Designing a nanobody against a bacterial sterol carrier protein

Target, a bacterial sterol carrier protein: MDCRTLFTEMATRFDGTAAGDWQAVFLFLIDGSNGGEFVLRIGGGVCEVTEGRTDDATTTITTSDETWLGIVDGSVNPMTAFMTGKVKVAGNMGDVMKLQDPSLFRRD

Starting nanobody, numbered sequentially along its chain: DVQLVESGGGLVQAGGSLRLSCAASGFTFSSSFMYWGRQAPGKGREWVSGIDPYYGDTAYASSVKGRFTISRDNAKNTLYLQMNNLKPEDTALYYCVKLNLDGTYEVNLLSEFDYWGQGTQVTVSS

The two are predicted to dock like this:
């Protein structure tokens, strides 16, 4: 499973009503052969995913394809990944923590 | 004003237990990323354990995993660290820390710009 599919699925789990007036632009820089560059745009109760870079990101997340796949499939604890430097964050960590909020993004 | 007040430190024999508490005020505790740091004599600061505000996912430094348990009580605005099977190398000043989310270009743990409590001393005798 590649990261494009993972980000598209993440966007489908978004609850726009719960998000209210939250606005954020995430740039994900995922290293490795299954990685890529992805932008999540949140605003107006919508979460949109595009592939590529942007210069208006409020938060940039840098990690490896192995780490990101592990976070999504539950084999890697995202807190451990952050604390050990496997996930790097530049920008708004409060917005990053909202990505884990089950009222905003359903877990399966 | 962010205020973090640690308590529960003291002198304990190796193999013993202590429970640290951190009373928090001046911010929305339930939505904040909290962690424990420590500083042993003559050494730099070390992160110990963290807890996220949404899923309650916890993480531990390898040196304390299996012995320490972080928890939070949002009704009391209190962060805890249960420390079991203490070792002399756990001797340190233990800090309650709120991650600072303002104005950073790169979010790093143990930043001097995080909000740090005054610390509570834990001394483990051999």

All structures and binding outcomes described here are computational predictions, not measurements.

Mutant 1. What is the effect of threonine in place of Phe33, in the binder's CDR1?

Result: The mutant underperforms the starting design in silico. Neither can be placed reliably on the target, so there are no contacts to explain the loss of a large aromatic side chain to a small polar one. The starting sequence remains the working design.

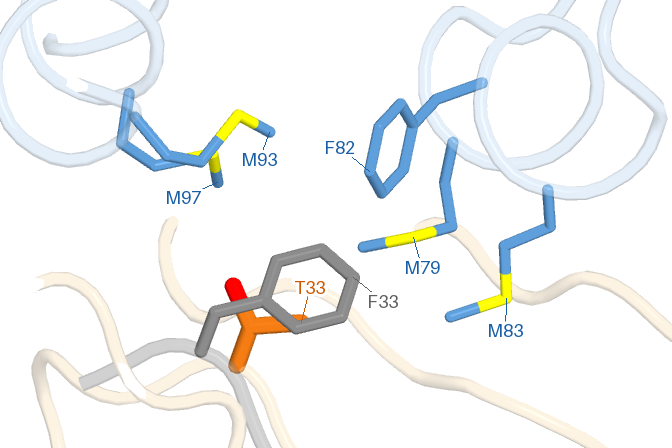
Threonine in place of Phe33, with the old side chain gray, the new one orange and the target's Met79, Phe82, Met83, Met93 and Met97 blue. Each close-up shows one of several predicted models, with close polar atoms joined by dashes; a bond that most other predictions lack is treated as absent in the text.

Mutant 2. How does the binder fare with tyrosine in place of Asp52 in CDR2, together with proline in place of Leu109 in CDR3?

Result: Predicted binding is greatly improved, and a well-defined complex emerges. Tyr52 lies against the target's Met79 and Gln100, hydrogen bonding to the backbone of the former and to the latter. Pro109 rests on the target's helical Phe82 and Met83. Both rings suit a largely nonpolar surface, and proline may also stiffen CDR3, but this mutant alone cannot divide the credit. Both changes enter the working design.

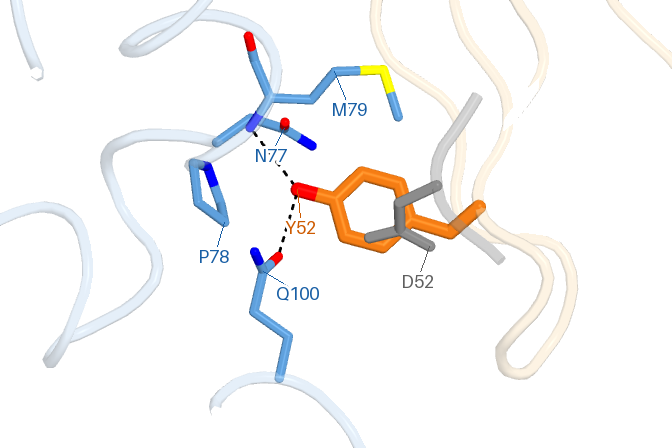
Tyrosine in place of Asp52, with the target's Asn77, Pro78, Met79 and Gln100.

Mutant 3. What follows from threonine in place of Leu101, in CDR3?

Result: Predicted binding is essentially unchanged. Leucine contacts the target's Met93 and Gly94 and shares a backbone hydrogen bond with Gly94. The shorter threonine keeps only Met93, which suggests that the Gly94 interactions contribute little. The working design keeps leucine.

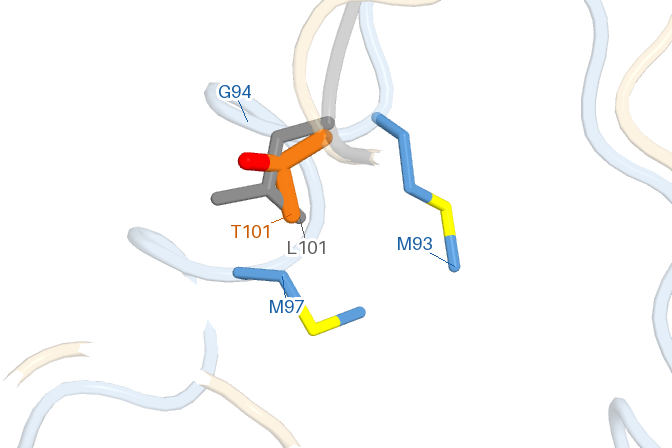
Threonine in place of Leu101, with the target's Met93, Gly94 and Met97.

Mutant 4. What happens with glutamine in place of Glu106 and leucine in place of Pro109, both in CDR3?

Result: The mutant is predicted to bind far worse, and no longer settles into a dependable position. In the working design, Glu106 only grazes the target's Val89 and Ala90, whereas Pro109 sits on Phe82 and Met83. Losing proline is therefore the likelier cause, although the glutamine is not tested separately. Neither change is kept.

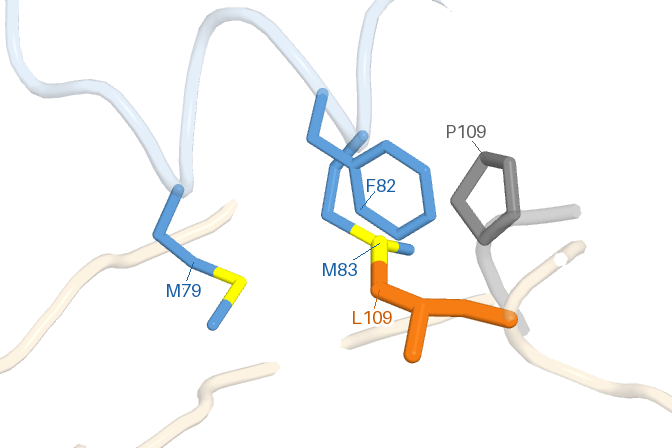
Leucine in place of Pro109, with the target's Met79, Phe82 and Met83.

Mutant 5. How does tryptophan in place of Phe33, in CDR1, affect the design?

Result: The change is expected to reduce affinity. Phenylalanine lies against the target's Met79 and Met97. Tryptophan keeps these and reaches Met93, while the binder's Pro53 and Leu101 also meet Met97. Added contact does not explain a worse outcome, though the larger ring may fit less comfortably among the methionines. Phe33 stays.

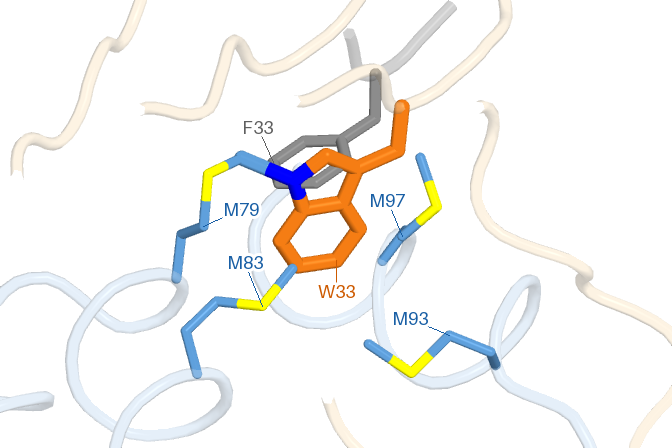
Tryptophan in place of Phe33, with the target's Met79, Met83, Met93 and Met97.

Mutant 6. What does phenylalanine in place of Val107 do in the binder's CDR3?

Result: The modelled interface deteriorates. Both side chains contact the target's Phe82, Val89 and Met93, and the backbone hydrogen bond to the strand residue Val89 survives. The differences lie in CDR2, where Tyr54 leaves the target's Gln100, Asp101 and Pro102, and Tyr55 picks up Asp101. The extra bulk may shift the binder without finding new partners of its own. Valine is retained.

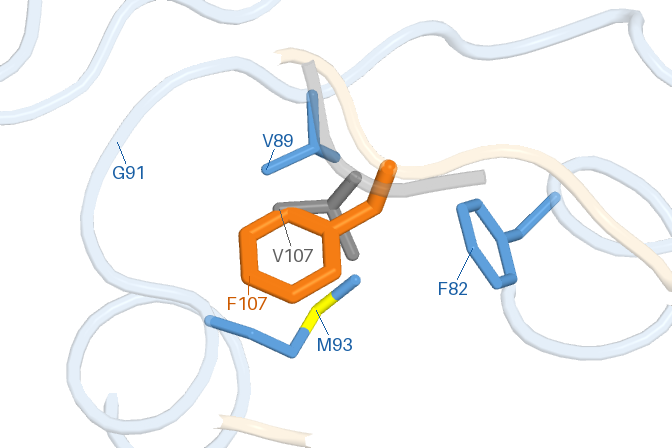
Phenylalanine in place of Val107, with the target's Phe82, Val89, Gly91 and Met93.

Mutant 7. What if phenylalanine in place of Val107 is combined with aspartate in place of Pro109, in the same loop?

Result: This pair underperforms the working design in silico. Phe107 only brushes the target's Val89, losing the backbone bond and the contacts with Phe82 and Met93. Asp109 gives up proline's hold on Phe82 and Met83, while the binder's Leu101, Thr104 and Tyr105 newly meet the target's Met97, Gly91 and Met93, respectively. Since phenylalanine alone keeps the local contacts, their loss probably involves the aspartate, whose charge is ill suited to a nonpolar patch. Both changes are dropped.

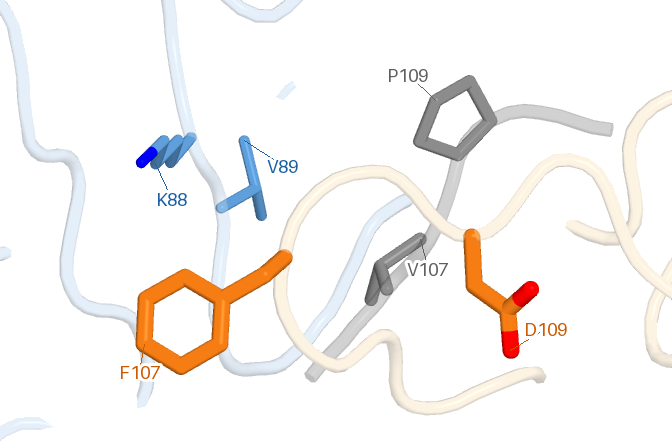
Phenylalanine in place of Val107 and aspartate in place of Pro109, with the old binder laid onto the new pose and the target's Lys88 and Val89 drawn.

Mutant 8. What comes of leucine in place of Ile51, in CDR2?

Result: Predicted binding is reduced. Either residue makes only glancing contact with the target's Met79. With leucine, however, the binder's Tyr52 loses its hydrogen bond to the target's Gln100, and Tyr54 loses contact with that glutamine. Isoleucine's branching may help to position the loop, and it stays.

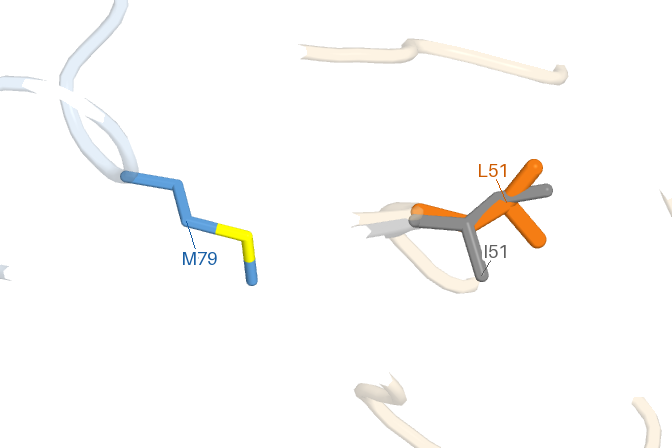
Leucine in place of Ile51, with the target's Met79.

Mutant 9. How does the design respond to valine in place of Pro109, in CDR3?

Result: It is predicted to bind worse. Valine fails to hold the target's Phe82 and Met83. The binder's Val107 also loses Phe82, Met93 and its backbone bond to Val89, although Tyr105 gains Met93. Valine is nonpolar and close to proline in size, so proline's restraint on the backbone probably matters, in keeping with the leucine and aspartate mutants. Pro109 remains.

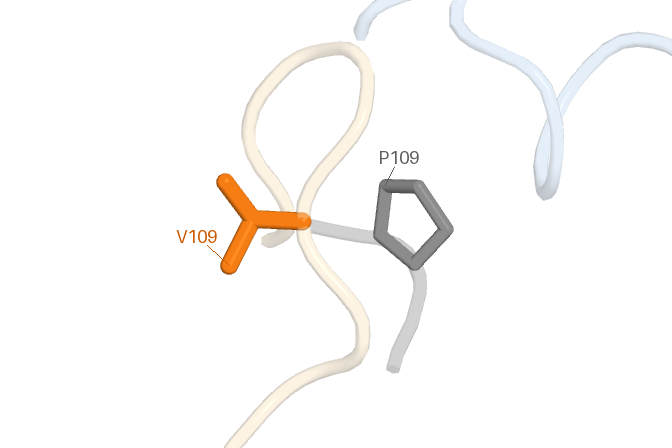
Valine in place of Pro109, with the old binder laid onto the new pose and no target residue near enough to draw.

Mutant 10. What is the outcome of proline in place of Asp57, in CDR2?

Result: The modelled interface deteriorates. Aspartate forms a salt bridge with the target's Arg107, and proline offers no lasting contact in exchange. The binder's Tyr54 also comes away from the target's Gln100, Asp101 and Pro102, suggesting that proline's rigid backbone disturbs this loop. The change is not adopted.

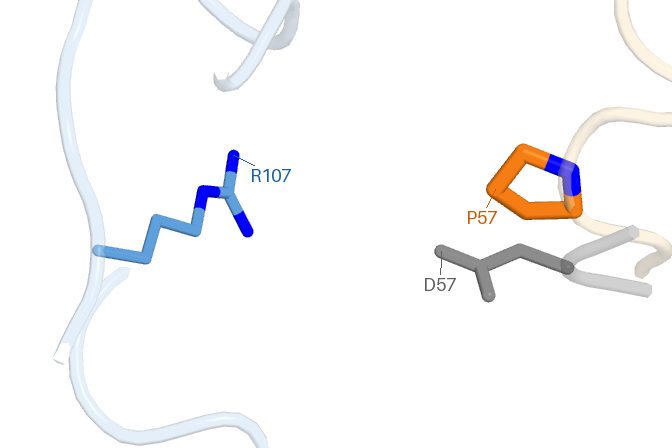
Proline in place of Asp57, with the target's Arg107.

Mutant 11. What happens with valine in place of Asn100, in the binder's CDR3?

Result: Affinity is expected to fall. Asparagine just skims the target's Met93, and valine has no persistent partner. In CDR2, Tyr54 loses the target's Gln100, Asp101 and Pro102, while Tyr52 gains Met97 and Tyr55 contacts and hydrogen bonds to Asp101. These distant shifts suggest an indirect effect through loop shape. Asn100 is kept.

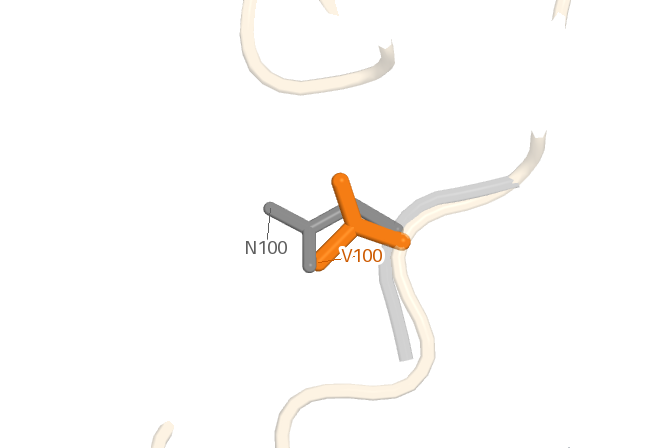
Valine in place of Asn100, with the old binder laid onto the new pose and no target residue within drawing range.

Mutant 12. How does glutamate in place of Phe33 in CDR1 work out alongside leucine in place of Ile51 in CDR2?

Result: Predicted binding is sharply reduced, and the binder's position becomes uncertain. Phe33 had rested on the target's Met79 and Met97, where a carboxylate would be costly to bury. Leu51 is unfavorable alone but preserves a defined complex, so the glutamate probably adds substantial harm. Neither change is carried forward.

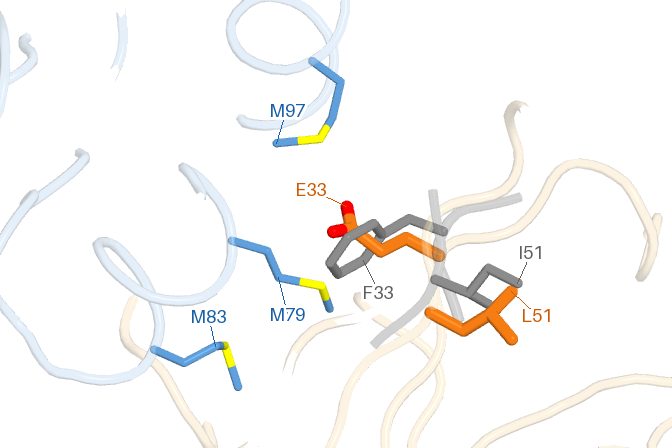
Glutamate in place of Phe33 and leucine in place of Ile51, with the target's Met79, Met83 and Met97.

Mutant 13. What does aspartate in place of Tyr52, a return to the starting residue in CDR2, do?

Result: The mutant performs about as well as the working design in silico. Yet aspartate loses tyrosine's packing and hydrogen bonds with the target's Met79 and Gln100. The binder's Trp47 and Ala59 also leave Met79 and Thr58 loses its bond to Asn77, while Tyr55 gains the target's Arg107. These contacts do not explain the even outcome. Because this mutant differs from the start only by Pro109, that proline appears to supply most of the gain in mutant 2. The working design retains Tyr52.

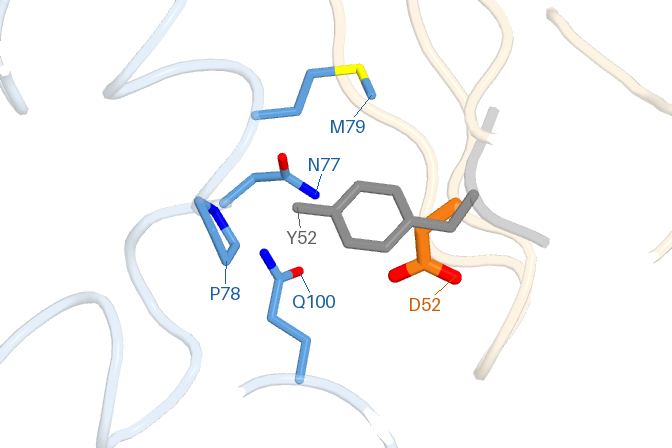
Aspartate in place of Tyr52, with the target's Asn77, Pro78, Met79 and Gln100.

Mutant 14. What is the effect of methionine in place of Leu101, in CDR3?

Result: The change is expected to enhance affinity. Methionine gives up leucine's interactions with the target's Gly94 but spans both Met93 and Met97. The binder's Phe33 gains the target's Phe82 and Met93, and Tyr52 gains Met97. Against this, Trp47 leaves Met79, Tyr52 loses its bond to the Met79 backbone, and Tyr54 leaves Gln100. A long, flexible, nonpolar side chain plausibly fills this methionine-rich patch better than leucine or threonine. Met101 joins the working design.

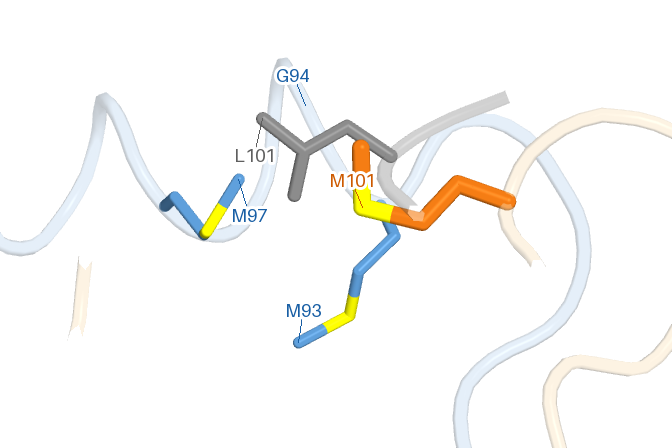
Methionine in place of Leu101, with the target's Met93, Gly94 and Met97.

Mutant 15. How does the binder fare with tyrosine in place of Asp57, in CDR2?

Result: The modelled interface improves. The salt bridge to the target's Arg107 disappears, and tyrosine instead lies against the target's Gln100 and hydrogen bonds to its backbone. The binder's Tyr55 loses a bond to the Met97 backbone, and Leu99 leaves Met93. The salt bridge is evidently dispensable, perhaps because water competes for exposed charges. Unlike proline, tyrosine replaces it with both packing and a polar bond. Tyr57 enters the working design.

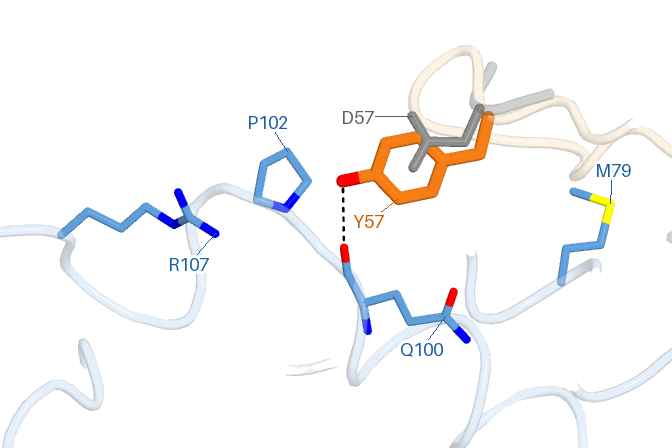
Tyrosine in place of Asp57, with the target's Met79, Gln100, Pro102 and Arg107.

Mutant 16. What follows from lysine in place of Asn100, in the binder's CDR3?

Result: The mutant is predicted to bind worse. Neither residue makes sustained contact with the target, so the contacts offer no explanation. Taken with the valine mutant, this suggests that asparagine supports the loop's shape. It stays.

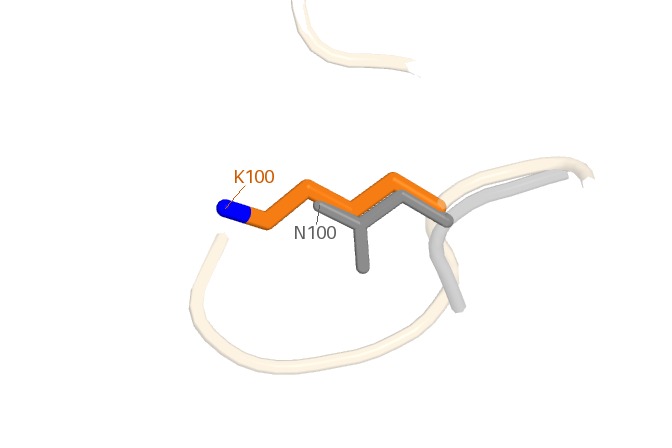
Lysine in place of Asn100, with no target residue close enough to draw.

Mutant 17. What happens with aspartate in place of Ser31, in CDR1?

Result: Predicted binding is about the same. Neither side chain engages the target consistently, so the added charge probably faces solvent. The working design keeps serine.

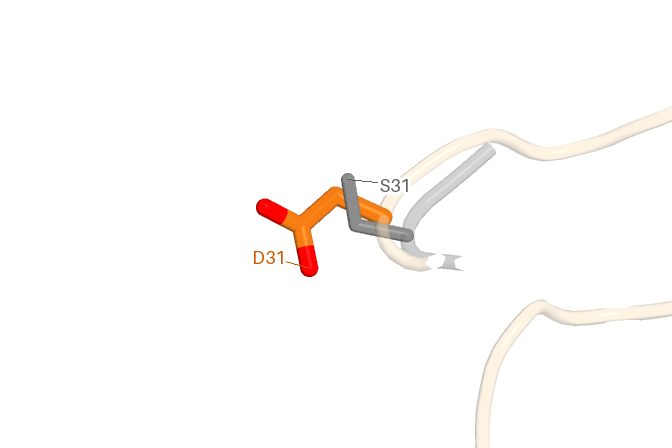
Aspartate in place of Ser31, with no target residue near enough to show.

Mutant 18. What does arginine in place of Tyr52 do in CDR2?

Result: It underperforms in silico. Arginine preserves tyrosine's contacts with the target's Met79 and Met97 and the hydrogen bond to Gln100, and adds a bond to the Met97 backbone, but no longer lies against Gln100. The binder's Tyr55 gains a bond to Asp101, whereas Trp47 leaves Thr84 and Tyr57 loses its hold on Gln100. Since aspartate was tolerated here in an earlier design, the cost may lie in the long arginine displacing Tyr57 more than in losing the ring. Tyr52 stays.

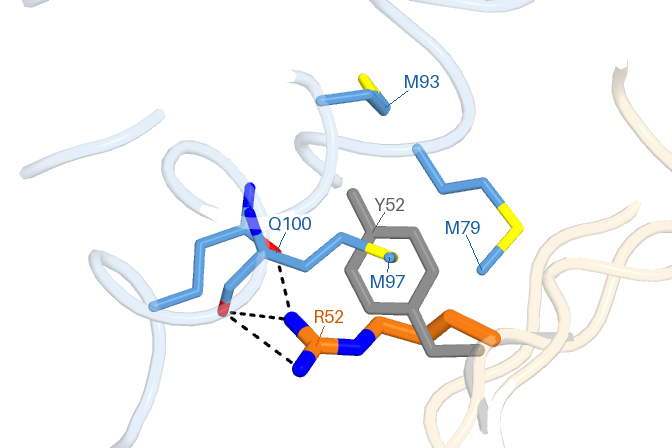
Arginine in place of Tyr52, with the target's Met79, Met93, Met97 and Gln100.

The best design overall is mutant 15, which carries Tyr52, Tyr57, Met101 and Pro109. It is predicted to bind far better than the start, with a confidently modelled interface.

Final sequence: DVQLVESGGGLVQAGGSLRLSCAASGFTFSSSFMYWGRQAPGKGREWVSGIYPYYGYTAYASSVKGRFTISRDNAKNTLYLQMNNLKPEDTALYYCVKLNMDGTYEVNPLSEFDYWGQGTQVTVSS

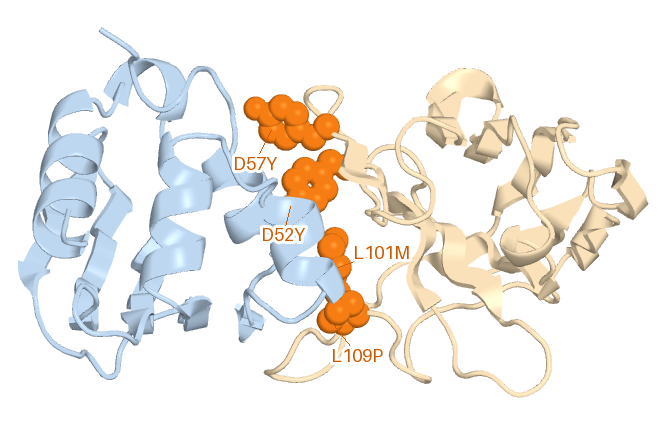
The whole final complex, with the target pale blue, the binder pale orange and the side chains that differ from the start as orange spheres.

The predictions favor a binder that covers the target's nonpolar helical patch of Met79, Phe82, Met83, Met93 and Met97 with well-fitted hydrophobic side chains. The binder's Phe33 reaches across this patch, and flexible Met101 lies over Met93 and Met97. Proline at 109, against Phe82 and Met83, appears to matter most among the changes. A compact valine at 107 accompanies a backbone bond to the target's Val89, and Tyr105 makes another to Gly91. The binder's Tyr35, Leu99 and framework Trp47 extend the coverage, though none is varied here.

At the more polar rim, the predictions favor tyrosine at 57, which combines packing and hydrogen bonding at the target's Gln100. Tyr52 does likewise, with less evidence that it is needed. They also favor keeping the binder's Ile51 and Asn100, which hardly meet the target but may shape the loops. They disfavor larger rings at 33 or 107, small polar or acidic residues at 33, arginine at 52, proline at 57 and every tested replacement for Pro109.